# A minibinder against a recombinase catalytic domain

The surface covered by the binder combined several strands of the target with its N-terminal stretch and a nearby loop. The target was a resolvase/invertase-type recombinase catalytic domain-containing protein from Pseudomonadota, and the binder was a helical miniprotein of 72 residues.

Target sequence: MIEEAPNVVTEDGLRSLLADGYLLEVVCKEAGEKRHNSWYGTWVARAVAEDGRADKMLVTSRSYLKVREFKTIVGLVSFLAEMGCTTASIPLEEGGRERHTAPGRVAQPRTGPVLVKDD

Starting binder: QLAANYAAFNAHLAIYSTIDQREQGLPADEGTEPYAGMSRRELRRAIRRALRRARGSRNAREFYRWLMRLLR

The two are predicted to dock like this:
């Protein structure tokens, strides 16, 4: 297997980045619509550094790499919960972005004492 | 434009996967078949075309640089 691409992450990699203090950003790729009793659309996920200047795109790697897409609110919220989020903020308009913390994300020790933040 | 940016980025990911499949001797699949018969030169050209459609995307630009180094 060749070297892993530098700005993508699989689900396991996402868990590691969230534990390191990255935020899980949900992006609305295509505006949703109500069908039956549910809201459908297209969402993607990113791991974003606290300063917002570094990011990695969540991809699937079953047989080939592609950006992982979430098509239902149920699937998206289930994923957020699995990643350790305790709340879910879902952008409903194309281009909307909402960032999430994973409160159970105690990372490897940093290079110094953990800074206290007001998040 | 956002959908176009992600489509272009997916093209880069598919090309990366094509290279990886070749390195491992694996057959192409649905996502990589469009690129399976391409030479290295053709793959670089496809990467450049895709980047032009996603020029506002940091992820695509970073991936482009890395992928071009891989293809030399």

All structures and changes in binding described here were computed by a model, and none was measured. Each step made swaps in the parent, the best design up to that point. Residues belong to the binder unless marked as the target's.

## Around the target's N-terminus

Step 1 combined D20A and L26R. In helix 1, D20 had rested against target I2 and hydrogen-bonded to its backbone, while L26, in a loop, had no lasting contact. Predicted binding became far weaker, and the starting design remained the parent. The variant could not be placed reliably on the target, so its contacts offered no explanation.

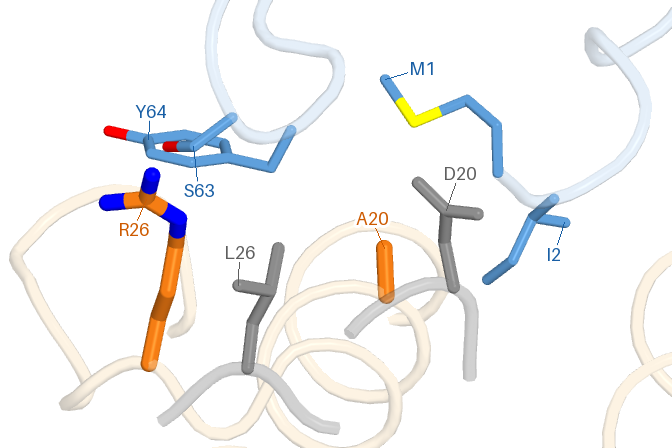
D20A and L26R near target M1, I2, S63 and Y64, with old side chains in gray, new ones in orange and target residues in blue. Dashes in these pictures mark polar contacts in a single prediction; the text counts only contacts that most of the models share.

Step 2 paired D20A, beside target I2, with W66F in helix 4, where the tryptophan had lain along target E3, E4, A5 and P6. The pair strengthened predicted binding and was carried forward. A20 still touched target I2 without the hydrogen bond, F66 covered the same stretch as the tryptophan, and T32 lost contact with target Y64. Smaller nonpolar side chains apparently sufficed here, though neither swap could be credited alone.

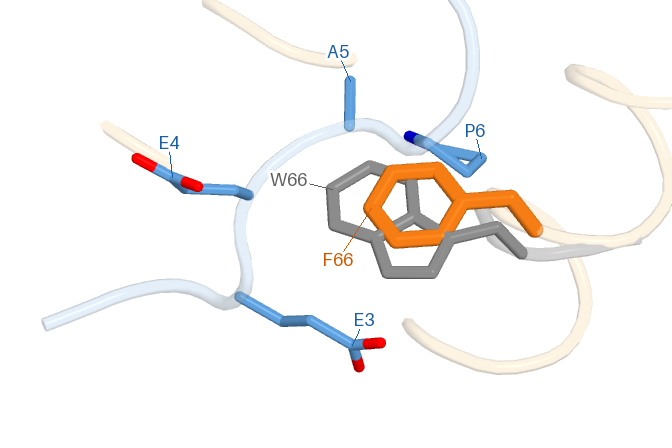
W66F beside target E3, E4, A5 and P6.

## Along helix 1 and across to helix 4

Step 3 made S17M, E23F and R58H. S17 had touched target Y64 and hydrogen-bonded to the backbone of target L65, and E23 had grazed target M1 and I2. R58 had formed a salt bridge with target D55, close to the like charge of target R46. Predicted binding was much weaker, and the swaps were dropped. No dependable pose emerged. Methionine could not replace the serine hydroxyl, and a mostly neutral histidine would pair poorly with aspartate, so either may have contributed.

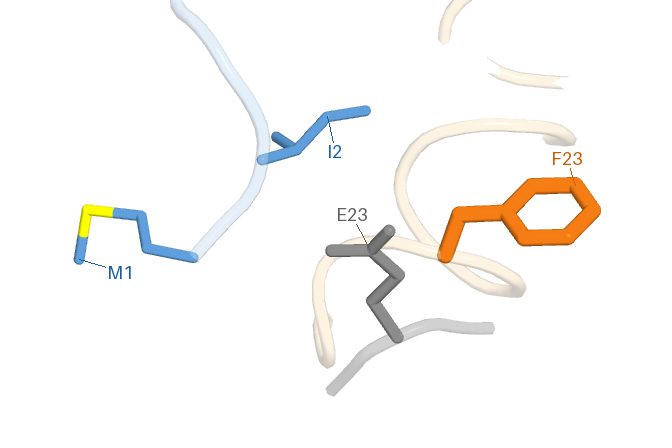
E23F near target M1 and I2, with the variant laid onto the parent's pose.

In step 4, S17M came with L13Y and L70F. L13 had sat against target L65 and K66, next to the contacts of S17, and L70 had met target I2. The parent was kept, as predicted binding proved far weaker. The variant's position was uncertain, but all three side chains had grown, making crowding a plausible cause alongside loss of the serine hydrogen bond.

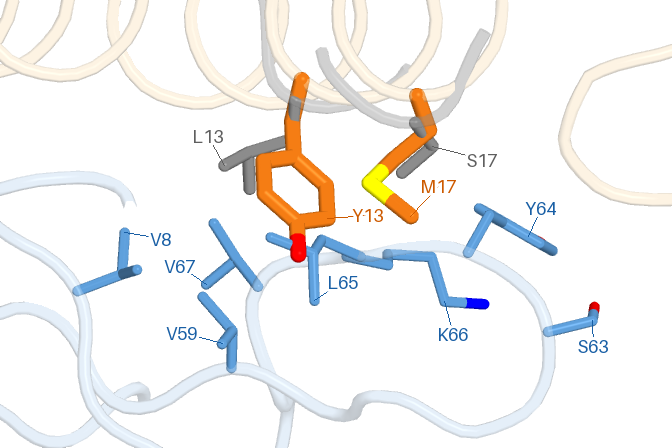
L13Y and S17M near target Y64, L65, K66 and V67, with the variant superimposed on the parent's pose.

Step 5 introduced N10Q, Y16F and G31P. N10 had hydrogen-bonded to the backbone of target V67. Y16 had nestled among target I2, A5 and L65 while bonding to the backbone of target E3, and G31 had brushed target Y64. Predicted binding weakened sharply, and the set was discarded. There was no trustworthy pose to inspect. Removal of the tyrosine hydroxyl, a longer amide at position 10 and a proline in helix 2 were all possible causes.

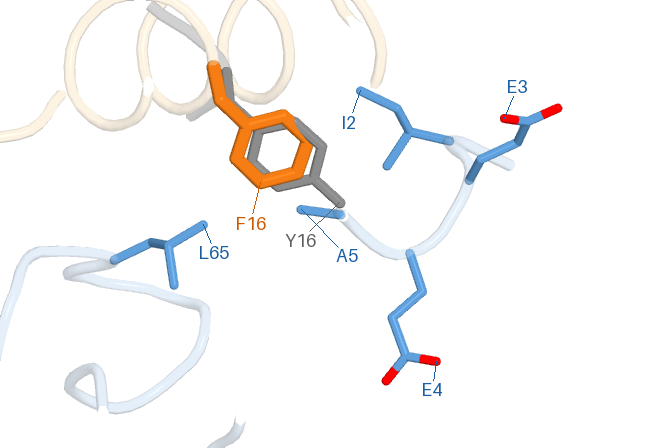
Y16F among target I2, E3, E4, A5 and L65.

Step 6 repeated N10Q, at target V67, together with F66Y, whose original ring had covered target E3 through P6. This gave weaker predicted binding, and the parent stayed. Q10 bonded to the backbone of target L65 and V67 and shifted its packing to target K66. Y66 bonded to the backbone of target E3 and E4, and T32 regained target Y64. These added contacts did not explain the result, although new hydrogen bonds may fail to repay the cost of displacing water.

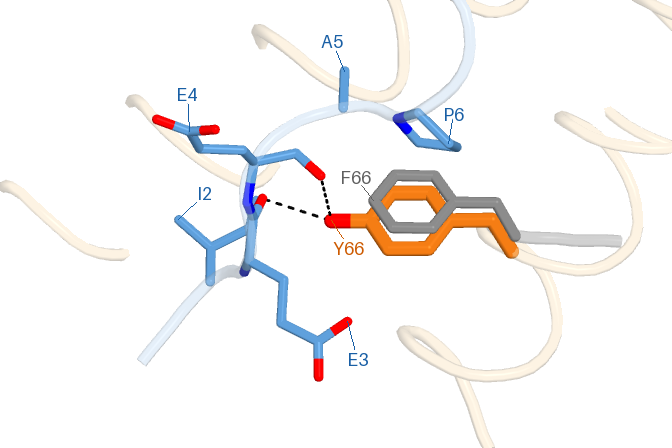
F66Y along target I2, E3, E4, A5 and P6.

Step 7 tried A20E and N59D. A20 had leaned on target I2, while N59 had hydrogen-bonded to target D55 and, through its own backbone, to target N7. Much weaker predicted binding followed, and neither swap was kept. The model found no convincing placement. An aspartate at position 59 would probably repel target D55, and glutamate may have been too long and polar for the space beside target I2.

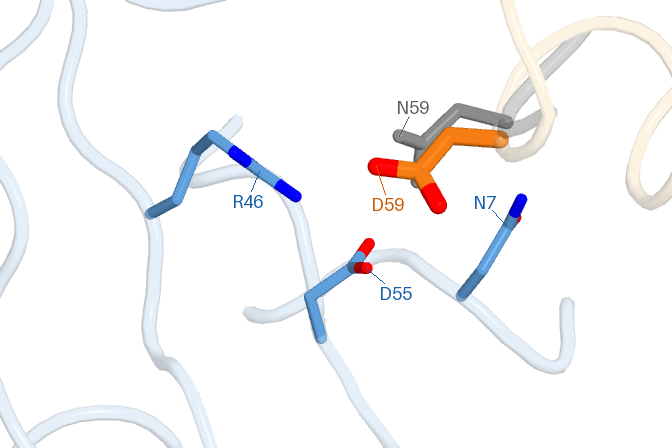
N59D near target N7, R46 and D55, with the variant overlaid on the parent's pose.

Step 8 changed helix 1 with L13K, S17D and E23D. L13 and S17 had together covered target Y64, L65 and K66, and E23 had lightly touched target M1 and I2. Predicted binding came out far weaker, leaving the parent in place. Without a reliable pose, a reasonable guess was that charges at positions 13 and 17 suited neither the nonpolar packing nor the close approach to the target backbone.

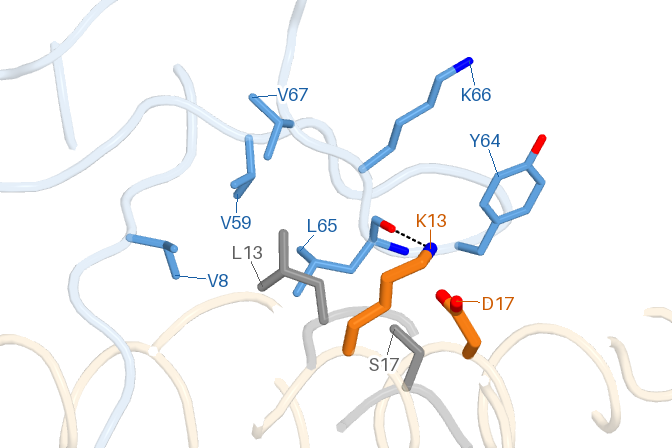
L13K and S17D near target Y64, L65, K66 and V67.

## The binder's loops and the interface rim

Step 9 joined Q21L to L26R. Q21 had only skimmed target S63, and L26 had no regular partner. Predicted binding grew stronger, and this variant became the parent. Both new side chains made only glancing contact with target S63, but Y16 gained a hydrogen bond to the backbone of target A5, and D29 settled against target S63. The benefit may therefore have been indirect. This parent held both swaps from step 1, suggesting that their effect depended on the surrounding sequence.

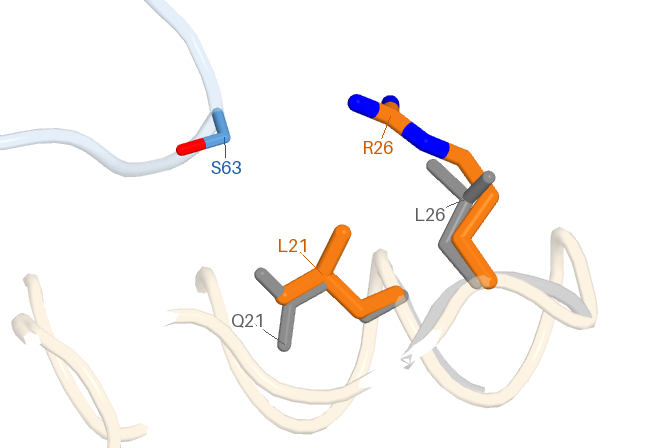
Q21L and L26R beside target S63.

Step 10 combined A20E with E62R, at positions that had touched target I2 and N7, respectively. The pair was set aside after predicted binding turned much weaker. E20 still reached target I2, whereas R62 only grazed target P6 and N7. A long charged side chain beside the isoleucine, looser packing at target N7, or both could have been responsible.

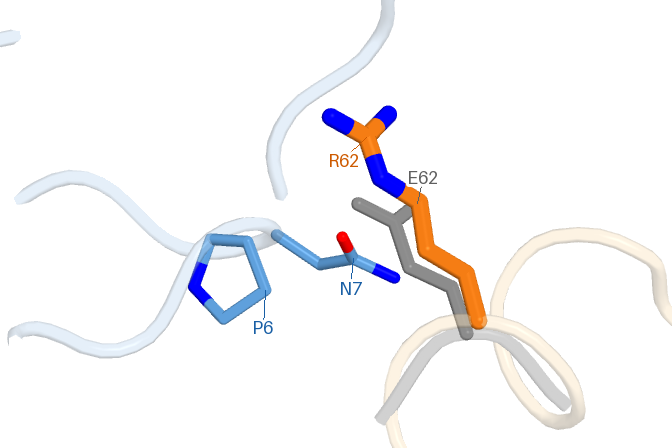
E62R near target P6 and N7.

Step 11 made I15V in helix 1 and R55P and G56D in a loop, all at positions lacking consistent contact with the target. Predicted binding was stronger, and all three were carried forward. The new residues also stayed off the target, so contacts did not account for the gain. A stiffer loop ahead of helix 4 was one possibility.

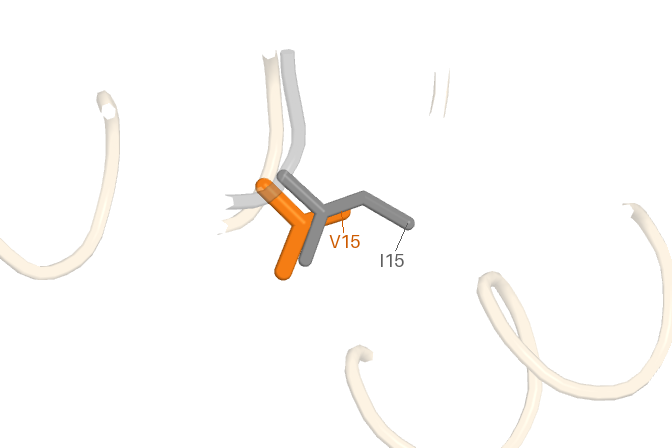
I15V, with no target residue close enough to be drawn.

## The aromatic residues of helix 1

Step 12 brought in F9L, R26K and E30L. F9 had sat on target V8, M57 and V67. In this parent R26 had hydrogen-bonded to the backbone of target V116, while E30 had no stable partner. The swaps weakened predicted binding and were dropped. L9 no longer reached target V8, neither K26 nor L30 engaged the target, and L21 lost a contact with target L115. Leucine probably filled the hydrophobic patch less fully, and lysine may have lacked arginine's reach.

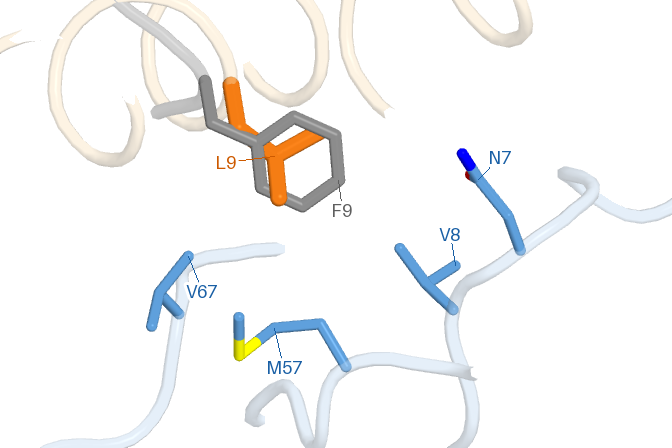
F9L beside target N7, V8, M57 and V67.

Step 13 tested L13R, Y16N and D29L. L13 had rested on target L65 and K66. Y16 had bridged target I2, A5 and L65, bonding to the backbone of target E3 and A5. D29 had hydrogen-bonded to target S63 and touched target Y64. Predicted binding was far weaker, so the parent stood. No clear pose remained, plausibly because both the leucine and the aromatic ring had left the middle of the interface.

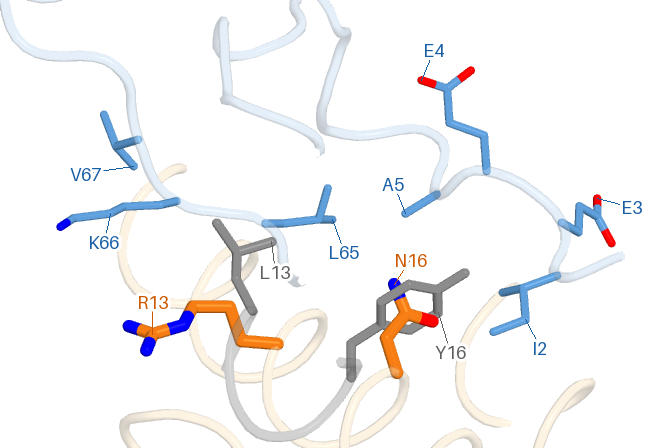
Y16N and L13R near target I2, E3, A5, L65 and K66.

Step 14 paired Y16F with R26V. The tyrosine had bonded to the backbone of target E3 and A5, and the arginine to that of target V116. Predicted binding weakened greatly, and the variant was discarded. F16 kept the ring's packing without the hydrogen bonds, and V26 made no lasting contact. Elsewhere, D29 lost its packing against target S63 and Y64, E62 left target N7, and L2 gained target E94. As in step 5, the hydroxyl seemed important, though its removal was never tested alone.

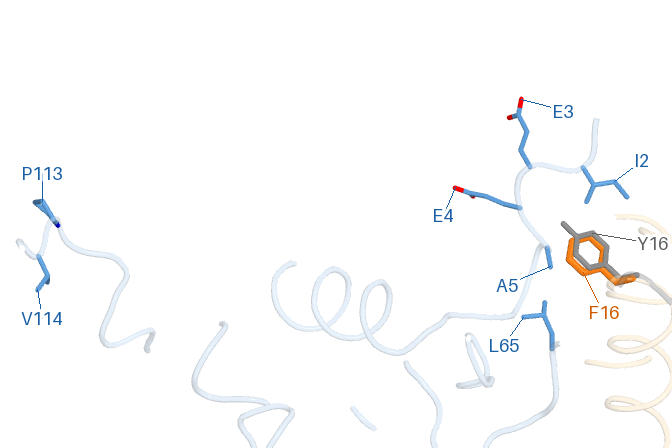
Y16F with target I2, E3, A5, L65, P113 and V114.

## The binder's N-terminus and outer contacts

Step 15 made L2G and E62R. L2 had lightly brushed target V27, C28, K29, E94 and G95, and E62 had lain against target N7. Weaker predicted binding left the parent unchanged. G2 had no persistent contact, while R62 kept target N7 and formed a salt bridge with target D55. Glycine may have loosened the start of helix 1, and the new charge pair was evidently not enough to give a net gain.

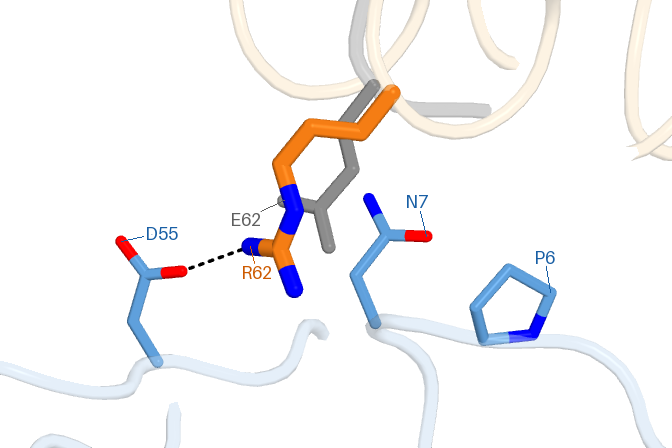
E62R near target P6, N7 and D55.

Step 16 combined Q1N, D29S and E33R. Q1 had grazed target E94, D29 had touched target S63 and Y64 with a hydrogen bond to the serine, and E33 had no regular contact. Predicted binding strengthened, and the swaps were kept. S29 retained only the packing against target S63, while N1 and R33 stayed clear. The contacts did not explain the gain, although a more positive binder might have suited acidic target residues such as E3 and D118.

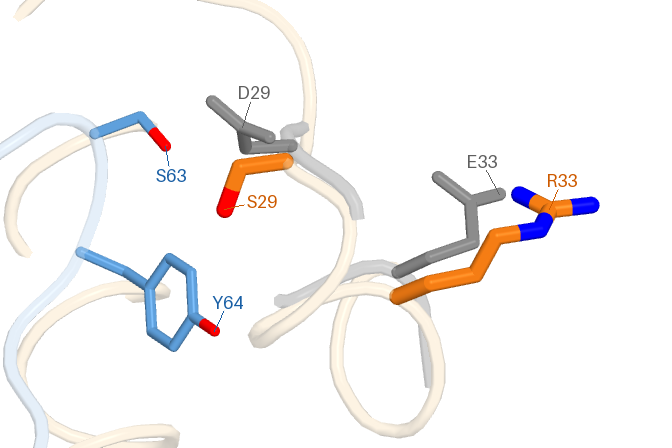
D29S and E33R near target S63 and Y64.

## The whole interface

The design from step 16 was the best overall, with far stronger predicted binding than the start and a confidently modelled interface. It carried Q1N, I15V, D20A, Q21L, L26R, D29S, E33R, R55P, G56D and W66F.

Final binder: NLAANYAAFNAHLAVYSTIALREQGRPASEGTRPYAGMSRRELRRAIRRALRRAPDSRNAREFYRFLMRLLR

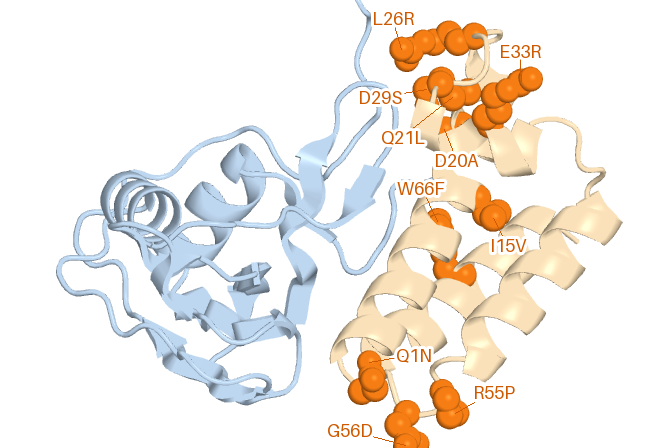
The final complex, with the target in pale blue, the binder in pale orange and side chains that differ from the start as orange spheres.

The predictions favored preserving the central face of helix 1. Its aromatic Y6 and F9 covered the target strands around M57, L13 met target L65 and K66, and the short polar N10 and S17 bonded to the target backbone. Y16 supplied both a ring for packing and a hydroxyl for the backbone of target E3 and A5. I19, A20 and L70 gathered around target I2, while F63 and F66 covered target A5 and P6.

At the rim, the favored design placed L21 against target L115 and paired R26, R58 and R69 with target D118, D55 and E3, respectively. Because swaps always came in groups, lessons about single positions remained inferences. The predictions disfavored variants with bulky or charged residues at 13 and 17, glutamine at 10, glutamate at 20, aspartate at 59 or arginine at 62, and those that replaced F9 or Y16. They favored an intact hydrophobic center with its backbone hydrogen bonds, adjusted mainly through the loops and edges.